Mutating a nanobody against a DUF507 family protein

Target, a DUF507 family protein from a Deltaproteobacteria bacterium: MVRPMRVPESSCQHIADRMLTVLSEKNLIRLRGERKSLVDKVTATLLDNFRQEEVIEKDAERLADEHLRSAPGGVDRRRVVQMIKQRLAEERRFAL

Starting nanobody, numbered sequentially rather than by an antibody scheme: EVQLVESGGGLVQAGGSLRLSCVASGINSPVSSKAWYRQPPGNERDWVATINNWEYNIADSVKGRFTVSRDNAKNTLYLQMNSLEPEDTATYYCWDNSSQIWGQGTLVTVSS

Predicted starting complex, target first:
């Protein structure tokens, strides 16, 4: 079973850069001499959000394995992980 | 690189209060979310709370008794624990999301 690769910082940077370009082109924001700093802050925020999702996944796997230690064989581990992950996400996710 | 050092643990009677601190030193990302986890004796590490610059979340098991806060000027994360119960006995760990590292932990023992 192969897990998805971790989202790289460079992907977050490209998203941030594109978001600010589009917003500036639509006159929804005004950028003066601070574009790189703002790109860096948005990049870091996006990255933090993806890393939080990774933490939730790791914690869900750990809790699932603990739950399944006493269970008979035949229980679908993936299903248990997803159920726990959904509960953890409801408890831990930030709005932004 | 960032280093995390927890402090404030100790022995406290049930019903009491304790405040834990986690000081971040070295290069610390100001947007990095931080978390508290705890590991009861003989058990797995459990999530307690997470905070970023905007909002925080507290585990349902301690909601109403524990609060998390941060002081960015001091690079310090806090966990305020009120109405402590014997089942809150654990080693408490600080986590930095950006660097993906743990502190060394601080032991909290709650006596009956």
């Amino acid at each position: 079973m192969v897990r998805p690769m971790r989202v790289p910082e460079s992907s977050c940077q490209h998203i941030a850069d594109r978001m600010l370009t589009v917003l500036s082109e639509k006159n929804l924001i005004r950028l003066r001499g601070e574009r790189k700093s703002l790109v860096d802050k948005v990049t870091a925020t996006l990255l933090d959000n993806f890393r939080q999702e990774e933490v939730i996944e790791k914690d869900a796997e750990r809790l699932a394995d603990e739950h399944l230690r006493s269970a008979p064989g035949g229980v679908d581990r993936r299903r248990v992980v997803q159920m726990i992950k959904q509960r953890l996400a409801e408890e831990r996710r930030f709005a932004l | 690189e960032v280093q995390l050092v927890e402090s404030g643990g100790g022995l406290v009677q049930a019903g009491g209060s304790l405040r834990l601190s986690c000081v971040a030193s070295g290069i610390n990302s100001p947007v990095s979310s931080k978390a508290w986890y705890r590991q009861p004796p003989g058990n797995e590490r459990d999530w307690v709370a997470t905070i970023n610059n905007w909002e925080y979340n507290i585990a349902d098991s301690v909601k109403g008794r524990f609060t998390v806060s941060r002081d960015n000027a001091k690079n310090t994360l806090y966990l305020q624990m009120n109405s402590l119960e014997p089942e809150d006995t654990a080693t408490y760990y600080c986590w930095d999301n950006s660097s993906q590292i743990w502190g060394q932990g601080t032991l909290v023992t709650v006596s009956s």

All structures and binding changes here are computed predictions, unconfirmed by measurement.

Round 1. The nanobody's Val31, in CDR1, rests against Ala44 on a target helix. What does Val31→Ile do?

Result: The variant is predicted to bind more tightly and becomes the parent, the best design so far, on which new mutations are made. Ile31 also reaches target Lys41 and Thr45, probably because its extra carbon covers more of the helix.

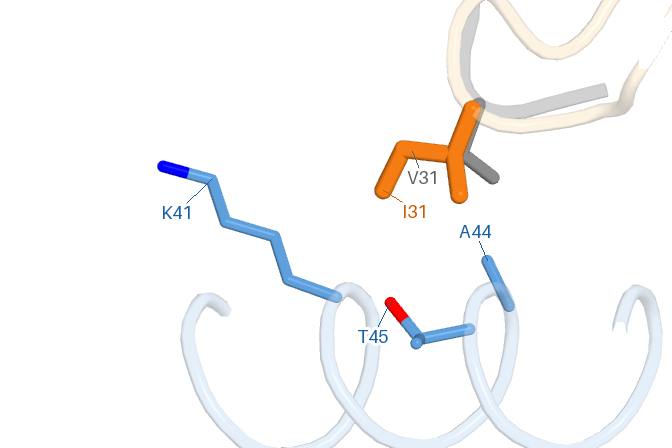
Val31→Ile with the old side chain gray, the new one orange, and target Lys41, Ala44 and Thr45 blue. The close-ups each come from a single predicted structure, whose polar contacts are dashed; the text follows the consensus of the predictions, so the two can differ.

Round 2. Asn57 in CDR2 lies against target Arg92 and Arg93, hydrogen bonding to Arg93 and the Arg92 backbone. How does Asn57→Val compare?

Result: It is predicted to bind far more weakly, with no reliable docking, and is dropped. Valine's side chain cannot hydrogen bond, which may explain the loss.

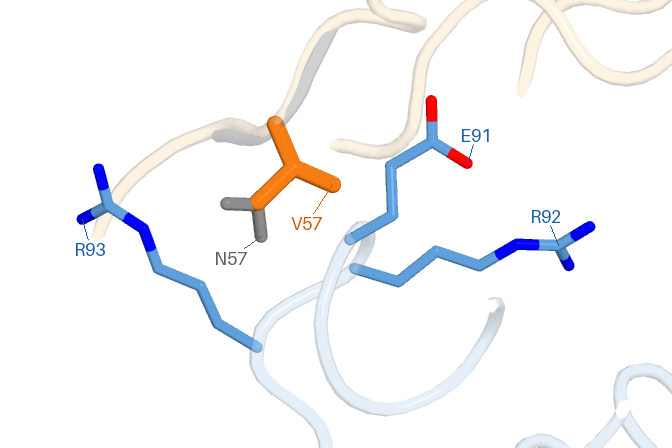
Asn57→Val on the parent's pose, with target Glu91, Arg92 and Arg93.

Round 3. In the parent, Glu55 of CDR2 only grazes target Arg93. What follows from Glu55→Arg?

Result: The variant is predicted to bind more weakly, so the parent stays. Arg55 meets target Phe94 and hydrogen bonds to the Ala95 backbone, while binder Thr50, Asn52 and Asn57 gain contact with Phe94. However, hydrogen bonds from Ser33 to target Gln52 and from Asn57 to target Arg93 disappear, perhaps outweighing those gains.

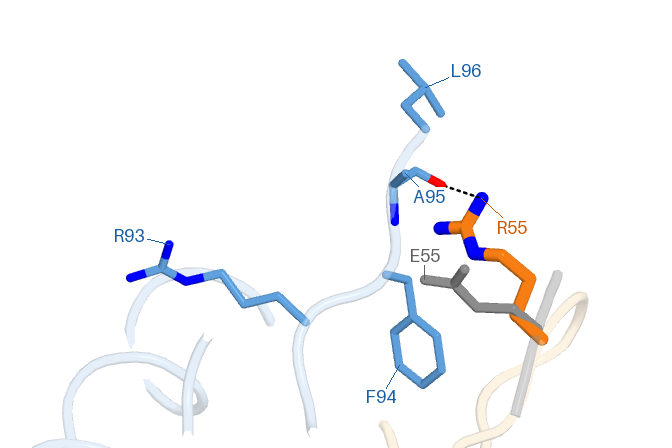
Glu55→Arg with target Arg93, Phe94, Ala95 and Leu96.

Round 4. Ser33 in CDR1 hydrogen bonds to target Asp48 and Gln52, and Asn57 to target Arg92 and Arg93. How does Ser33→Leu/Asn57→Ser fare?

Result: The pair is predicted to bind much more weakly and is discarded. No dependable pose emerges. Leucine lacks a hydroxyl and serine has less reach than asparagine, so either could be responsible.

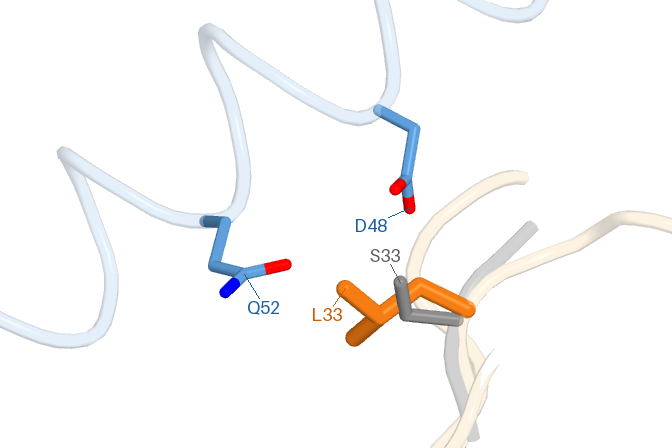
Ser33→Leu on the parent's pose, with target Asp48 and Gln52.

Round 5. What about Ser33→Ile alone, at the serine bonded to target Asp48 and Gln52?

Result: This variant is predicted to bind far more weakly, has no convincing placement and is set aside. A branched hydrocarbon probably crowds this polar spot while removing the hydroxyl's hydrogen bonding.

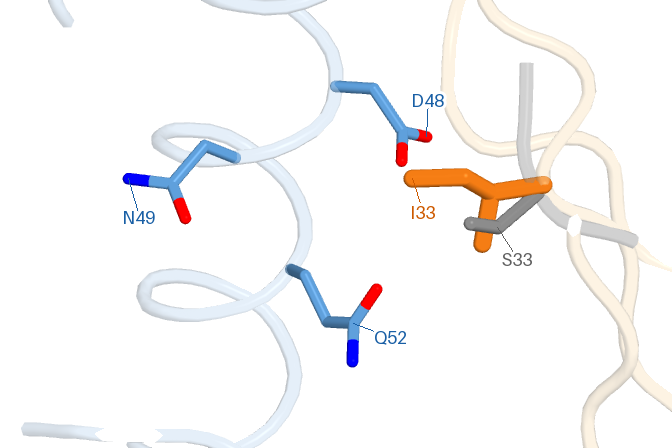
Ser33→Ile on the parent's pose, with target Asp48, Asn49 and Gln52.

Round 6. Ile31 sits against target Lys41, Ala44 and Thr45. What happens with its isomer, in Ile31→Leu?

Result: It is predicted to bind much more weakly, and isoleucine stays. Leu31 misses Thr45, and binder Ser33 and Asn97 lose their contacts with target Gln52. Valine and isoleucine both branch next to the backbone, a shape that may seat CDR1 better.

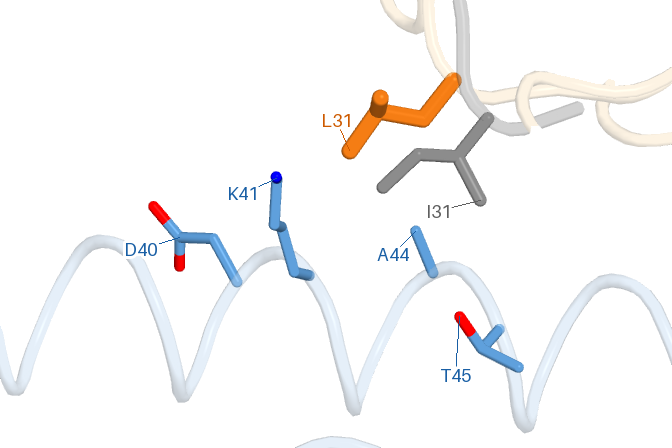
Ile31→Leu with target Asp40, Lys41, Ala44 and Thr45.

Round 7. How does Ile31→Tyr, placing a ring at that same Lys41, Ala44 and Thr45 patch of the target, compare?

Result: The variant is predicted to bind more weakly and is not kept. Tyr31 retains only Ala44, and the bond from Ser33 to target Gln52 goes. Shape seems to matter more than size, though the contacts do not explain why tyrosine costs less than leucine.

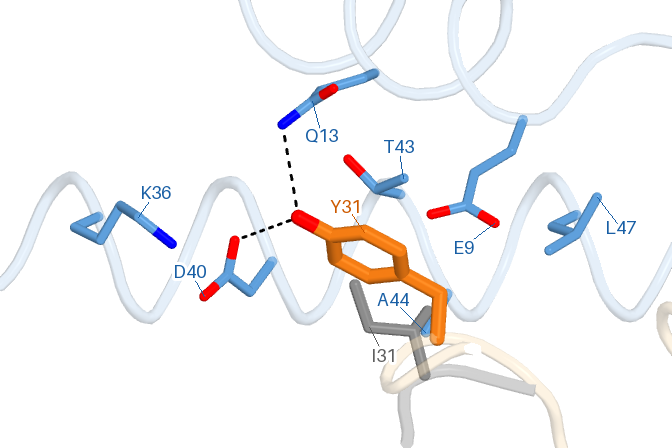
Ile31→Tyr, the parent overlaid on the new pose, with target residues including Asp40, Thr43, Ala44 and Leu47.

Round 8. Ser33 has polar partners in target Asp48 and Gln52. What does Ser33→Asp do?

Result: It is predicted to bind far more weakly, without a trustworthy pose, and the parent stands. Aspartate is larger than serine and would probably repel Asp48.

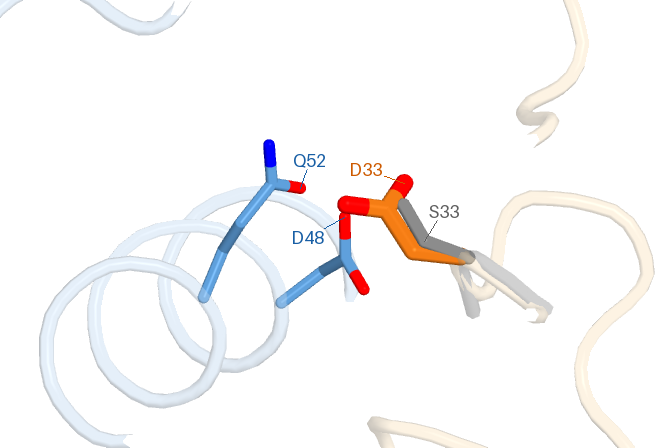
Ser33→Asp on the parent's pose, with target Asp48 and Gln52.

Round 9. Ala59 in CDR2 just brushes target Glu91. What is the effect of Ala59→Tyr?

Result: The variant is predicted to bind more weakly, so alanine remains. Tyr59 lies against target Arg92 and Arg93, but the neighboring framework residue Asp60 no longer nestles against target Glu91. The ring may shift this edge of the interface.

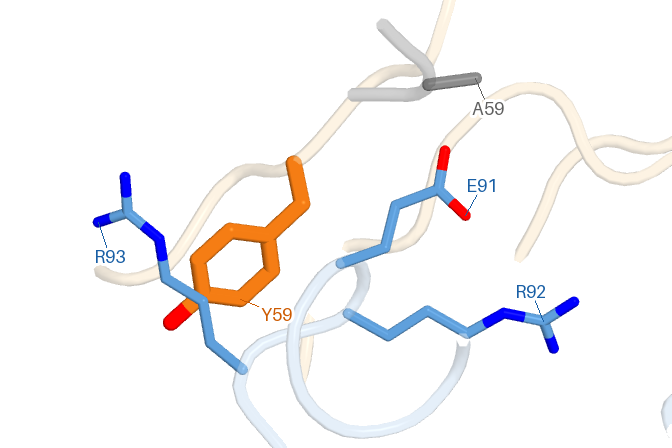
Ala59→Tyr, the parent overlaid on the new pose, with target Glu91, Arg92 and Arg93.

Round 10. Asn97 in CDR3 hydrogen bonds to both the side chain and backbone of target Asp48, and touches Arg51 and Gln52. How does Asn97→His fare?

Result: It is predicted to bind much more weakly and is dropped, its docking uncertain. Histidine is polar too, but its ring probably cannot reproduce the compact amide's bonding geometry.

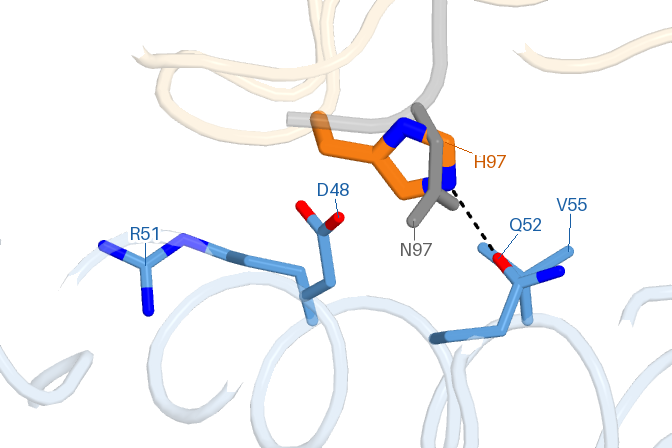
Asn97→His with target Asp48, Arg51, Gln52 and Val55.

Round 11. With Ser33 bonded to target Asp48 and Gln52, and Ala59 skimming target Glu91, what comes of Ser33→Asp/Ala59→Pro?

Result: The pair is predicted to bind far more weakly, yields no reliable pose and is discarded. Ser33→Asp did the same alone, so proline offers no rescue, and its own effect is unknown.

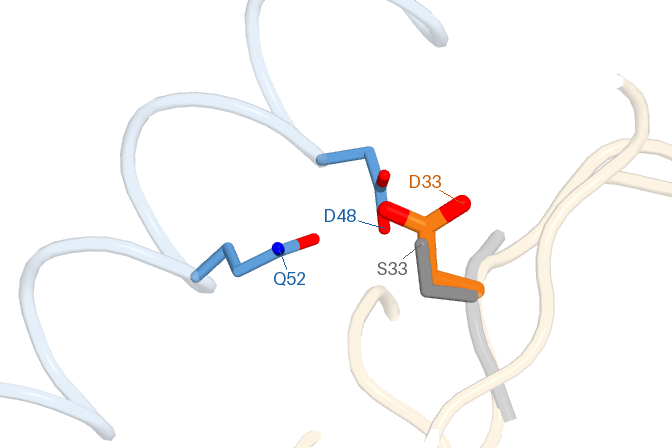
Ser33→Asp on the parent's pose, with target Asp48 and Gln52.

Round 12. In CDR2, Thr50 has no consistent target contact and Glu55 only grazes target Arg93. What comes of Thr50→Asn/Glu55→Arg?

Result: The pair is predicted to bind more tightly and becomes the parent. Asn50 hydrogen bonds to the target's Arg92 backbone and Arg55 to its Ala95 backbone. Both touch target Phe94, as binder Ser33 and Asn52 now do, and Arg55 reaches Leu96. The hydrogen bonds lost in round 3 go here too, as does Tyr37's packing against target Asp59, and binder Glu44 nears the like-charged target Glu66.

Since Arg55 alone was a setback, Asn50 makes the difference, plausibly by anchoring the target's tail. It was not tried alone, so whether it needs Arg55 is unknown.

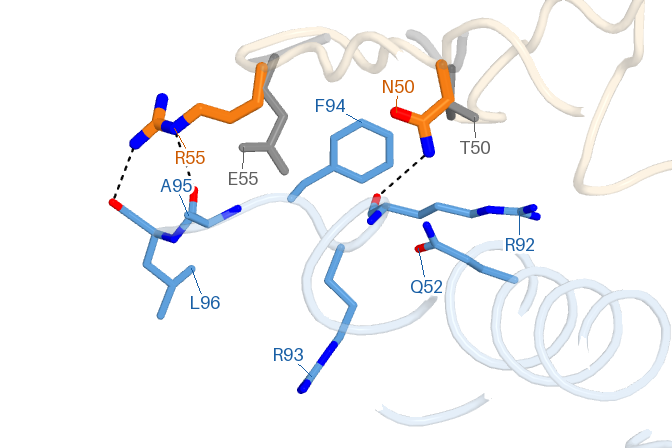
Thr50→Asn/Glu55→Arg with target Gln52, Arg92, Arg93, Phe94, Ala95 and Leu96.

Round 13. Asn57 now touches target Glu91 and bonds to the backbone of Arg92 and Arg93, while Ser98 in CDR3 contacts target Leu47. How does Asn57→Phe/Ser98→Asp compare?

Result: It is predicted to bind much more weakly, with no credible pose, and is not kept. Losing the amide at 57 could suffice, as in round 2, but an acid near target Leu47 and Asp48 might also hurt.

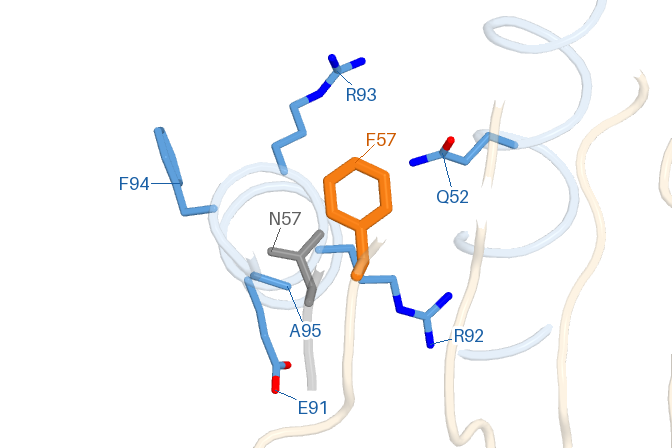
Asn57→Phe with target residues including Glu91, Arg92, Arg93 and Phe94.

Round 14. Gln100 in CDR3 leans on target Arg51. What does Gln100→Val do?

Result: It is predicted to bind about as tightly as the parent, which is retained. Val100 touches target Arg6 instead, suggesting a tolerant position where one contact can replace another.

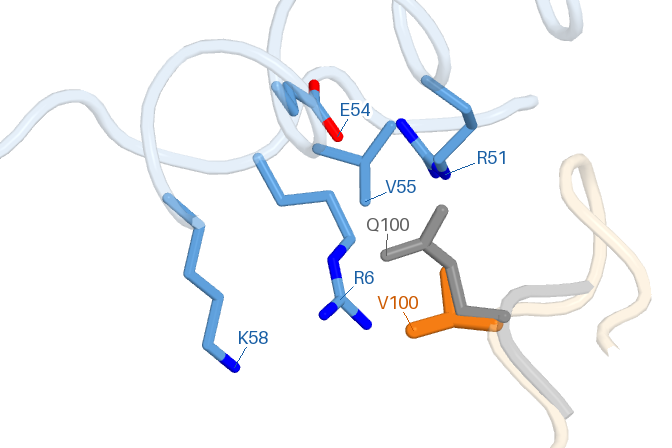
Gln100→Val with target Arg6, Arg51, Glu54, Val55 and Lys58.

Round 15. Ser33 now hydrogen bonds to target Asp48 and touches Phe94. What follows from Ser33→Lys?

Result: The variant is predicted to bind far more weakly and is set aside. Yet Lys33 keeps the backbone bond to Asp48, forms a salt bridge with it, hydrogen bonds to target Asn49 and touches Gln52 and Phe94. Binder Asp60, Ser98 and Gln100 also gain contacts, while Arg55 loses its bond to target Ala95. These contacts do not explain so large a drop, though the site may be too cramped for lysine.

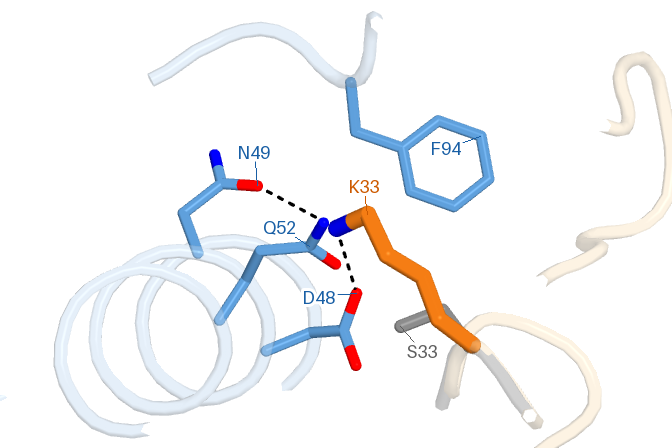
Ser33→Lys with target Asp48, Asn49, Gln52 and Phe94.

Round 16. Arg55 lies along target Phe94 and Leu96 and bonds to the Ala95 backbone. How does Arg55→Phe fare?

Result: It is predicted to bind much more weakly, with no settled placement, so arginine stays. Despite the hydrophobic neighbors, the site probably suits a flexible side chain that can also hydrogen bond.

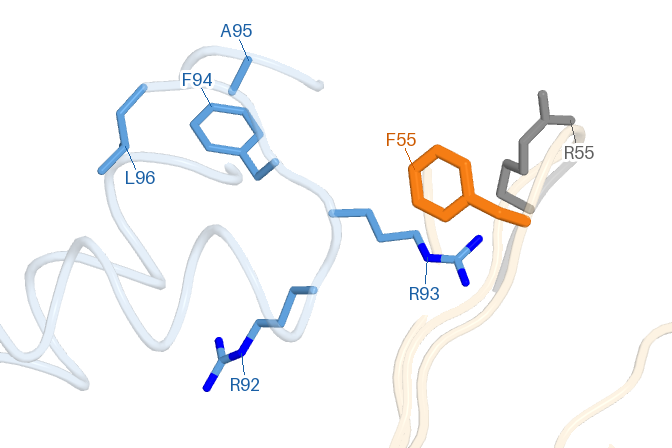
Arg55→Phe with target Arg92, Arg93, Phe94, Ala95 and Leu96.

Round 17. What does Ser33→Val do at the serine that bonds to target Asp48 and touches Phe94?

Result: The variant is predicted to bind far more weakly, cannot be docked reliably and is dropped. Even this modest enlargement fares like the others, suggesting that both serine's small size and its hydroxyl matter.

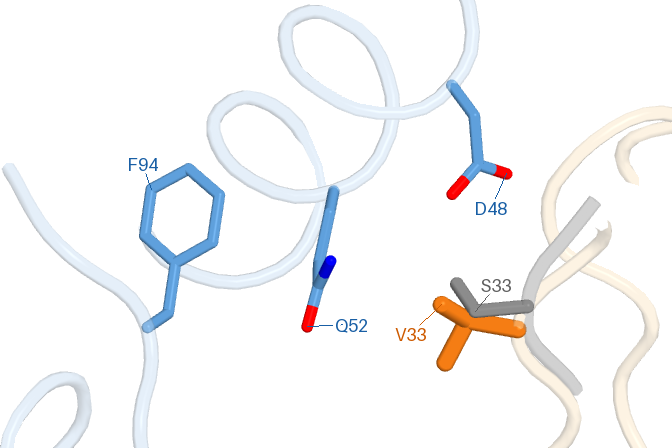
Ser33→Val with target Asp48, Gln52 and Phe94.

Round 18. Ala59 hardly meets target Glu91, while Asn97 bonds to target Asp48 and touches Arg51. What comes of Ala59→Leu/Asn97→Arg?

Result: The pair is predicted to bind much more weakly and gives no dependable pose, leaving the parent in place. Larger residues were unfavorable at each position separately, so either mutation, or both, may be responsible.

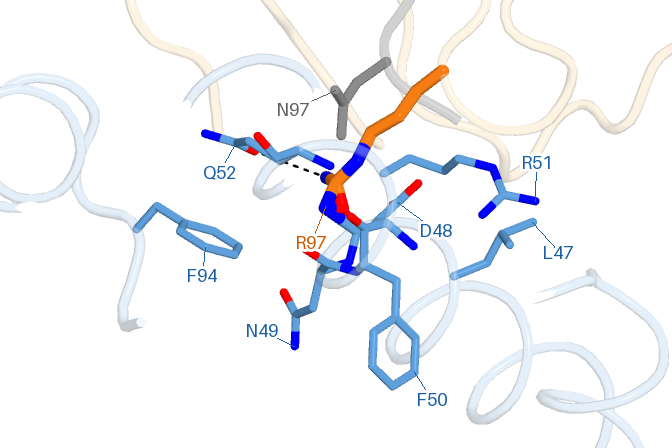
Asn97→Arg with target residues including Asp48, Arg51, Gln52 and Phe94.

The best design overall carries Val31→Ile/Thr50→Asn/Glu55→Arg. It is predicted to bind far more tightly than the starting nanobody, with moderate confidence in the modelled interface.

Final nanobody: EVQLVESGGGLVQAGGSLRLSCVASGINSPISSKAWYRQPPGNERDWVANINNWRYNIADSVKGRFTVSRDNAKNTLYLQMNSLEPEDTATYYCWDNSSQIWGQGTLVTVSS

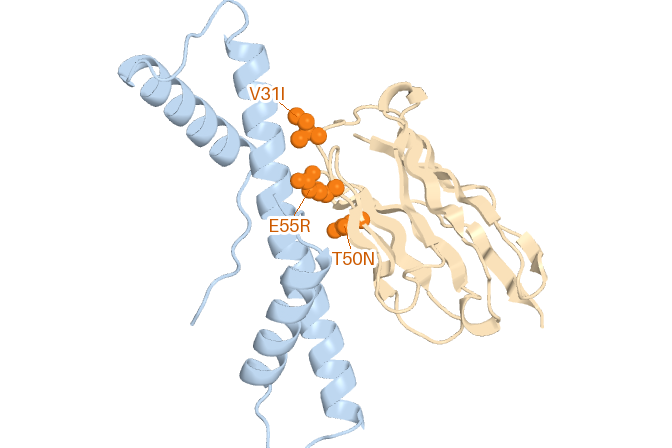
The final complex, target pale blue and nanobody pale orange, with side chains changed from the start as orange spheres.

Along the target's helix, the predictions favor β-branched isoleucine at binder position 31, against Lys41, Ala44 and Thr45, and compact hydrogen bonders, Ser33 and Asn97, at target Asp48. At the target's tail, from Glu91 to Leu96, they favor polar side chains that bond to the backbone: Asn57, and Asn50 together with Arg55, the latter two also lying against Phe94. Binder Tyr37, Trp47, Asn52 and Trp95 make contacts that were never tested, while position 100 tolerates glutamine or valine.

The predictions argue against leucine or tyrosine at 31, bulkier or charged residues at 33, larger ones at 59 or 97, hydrophobic replacements at 55 or 57, and Arg55 without Asn50. Close fit and well-placed hydrogen bonds appear to count for more than added bulk or complementary charge.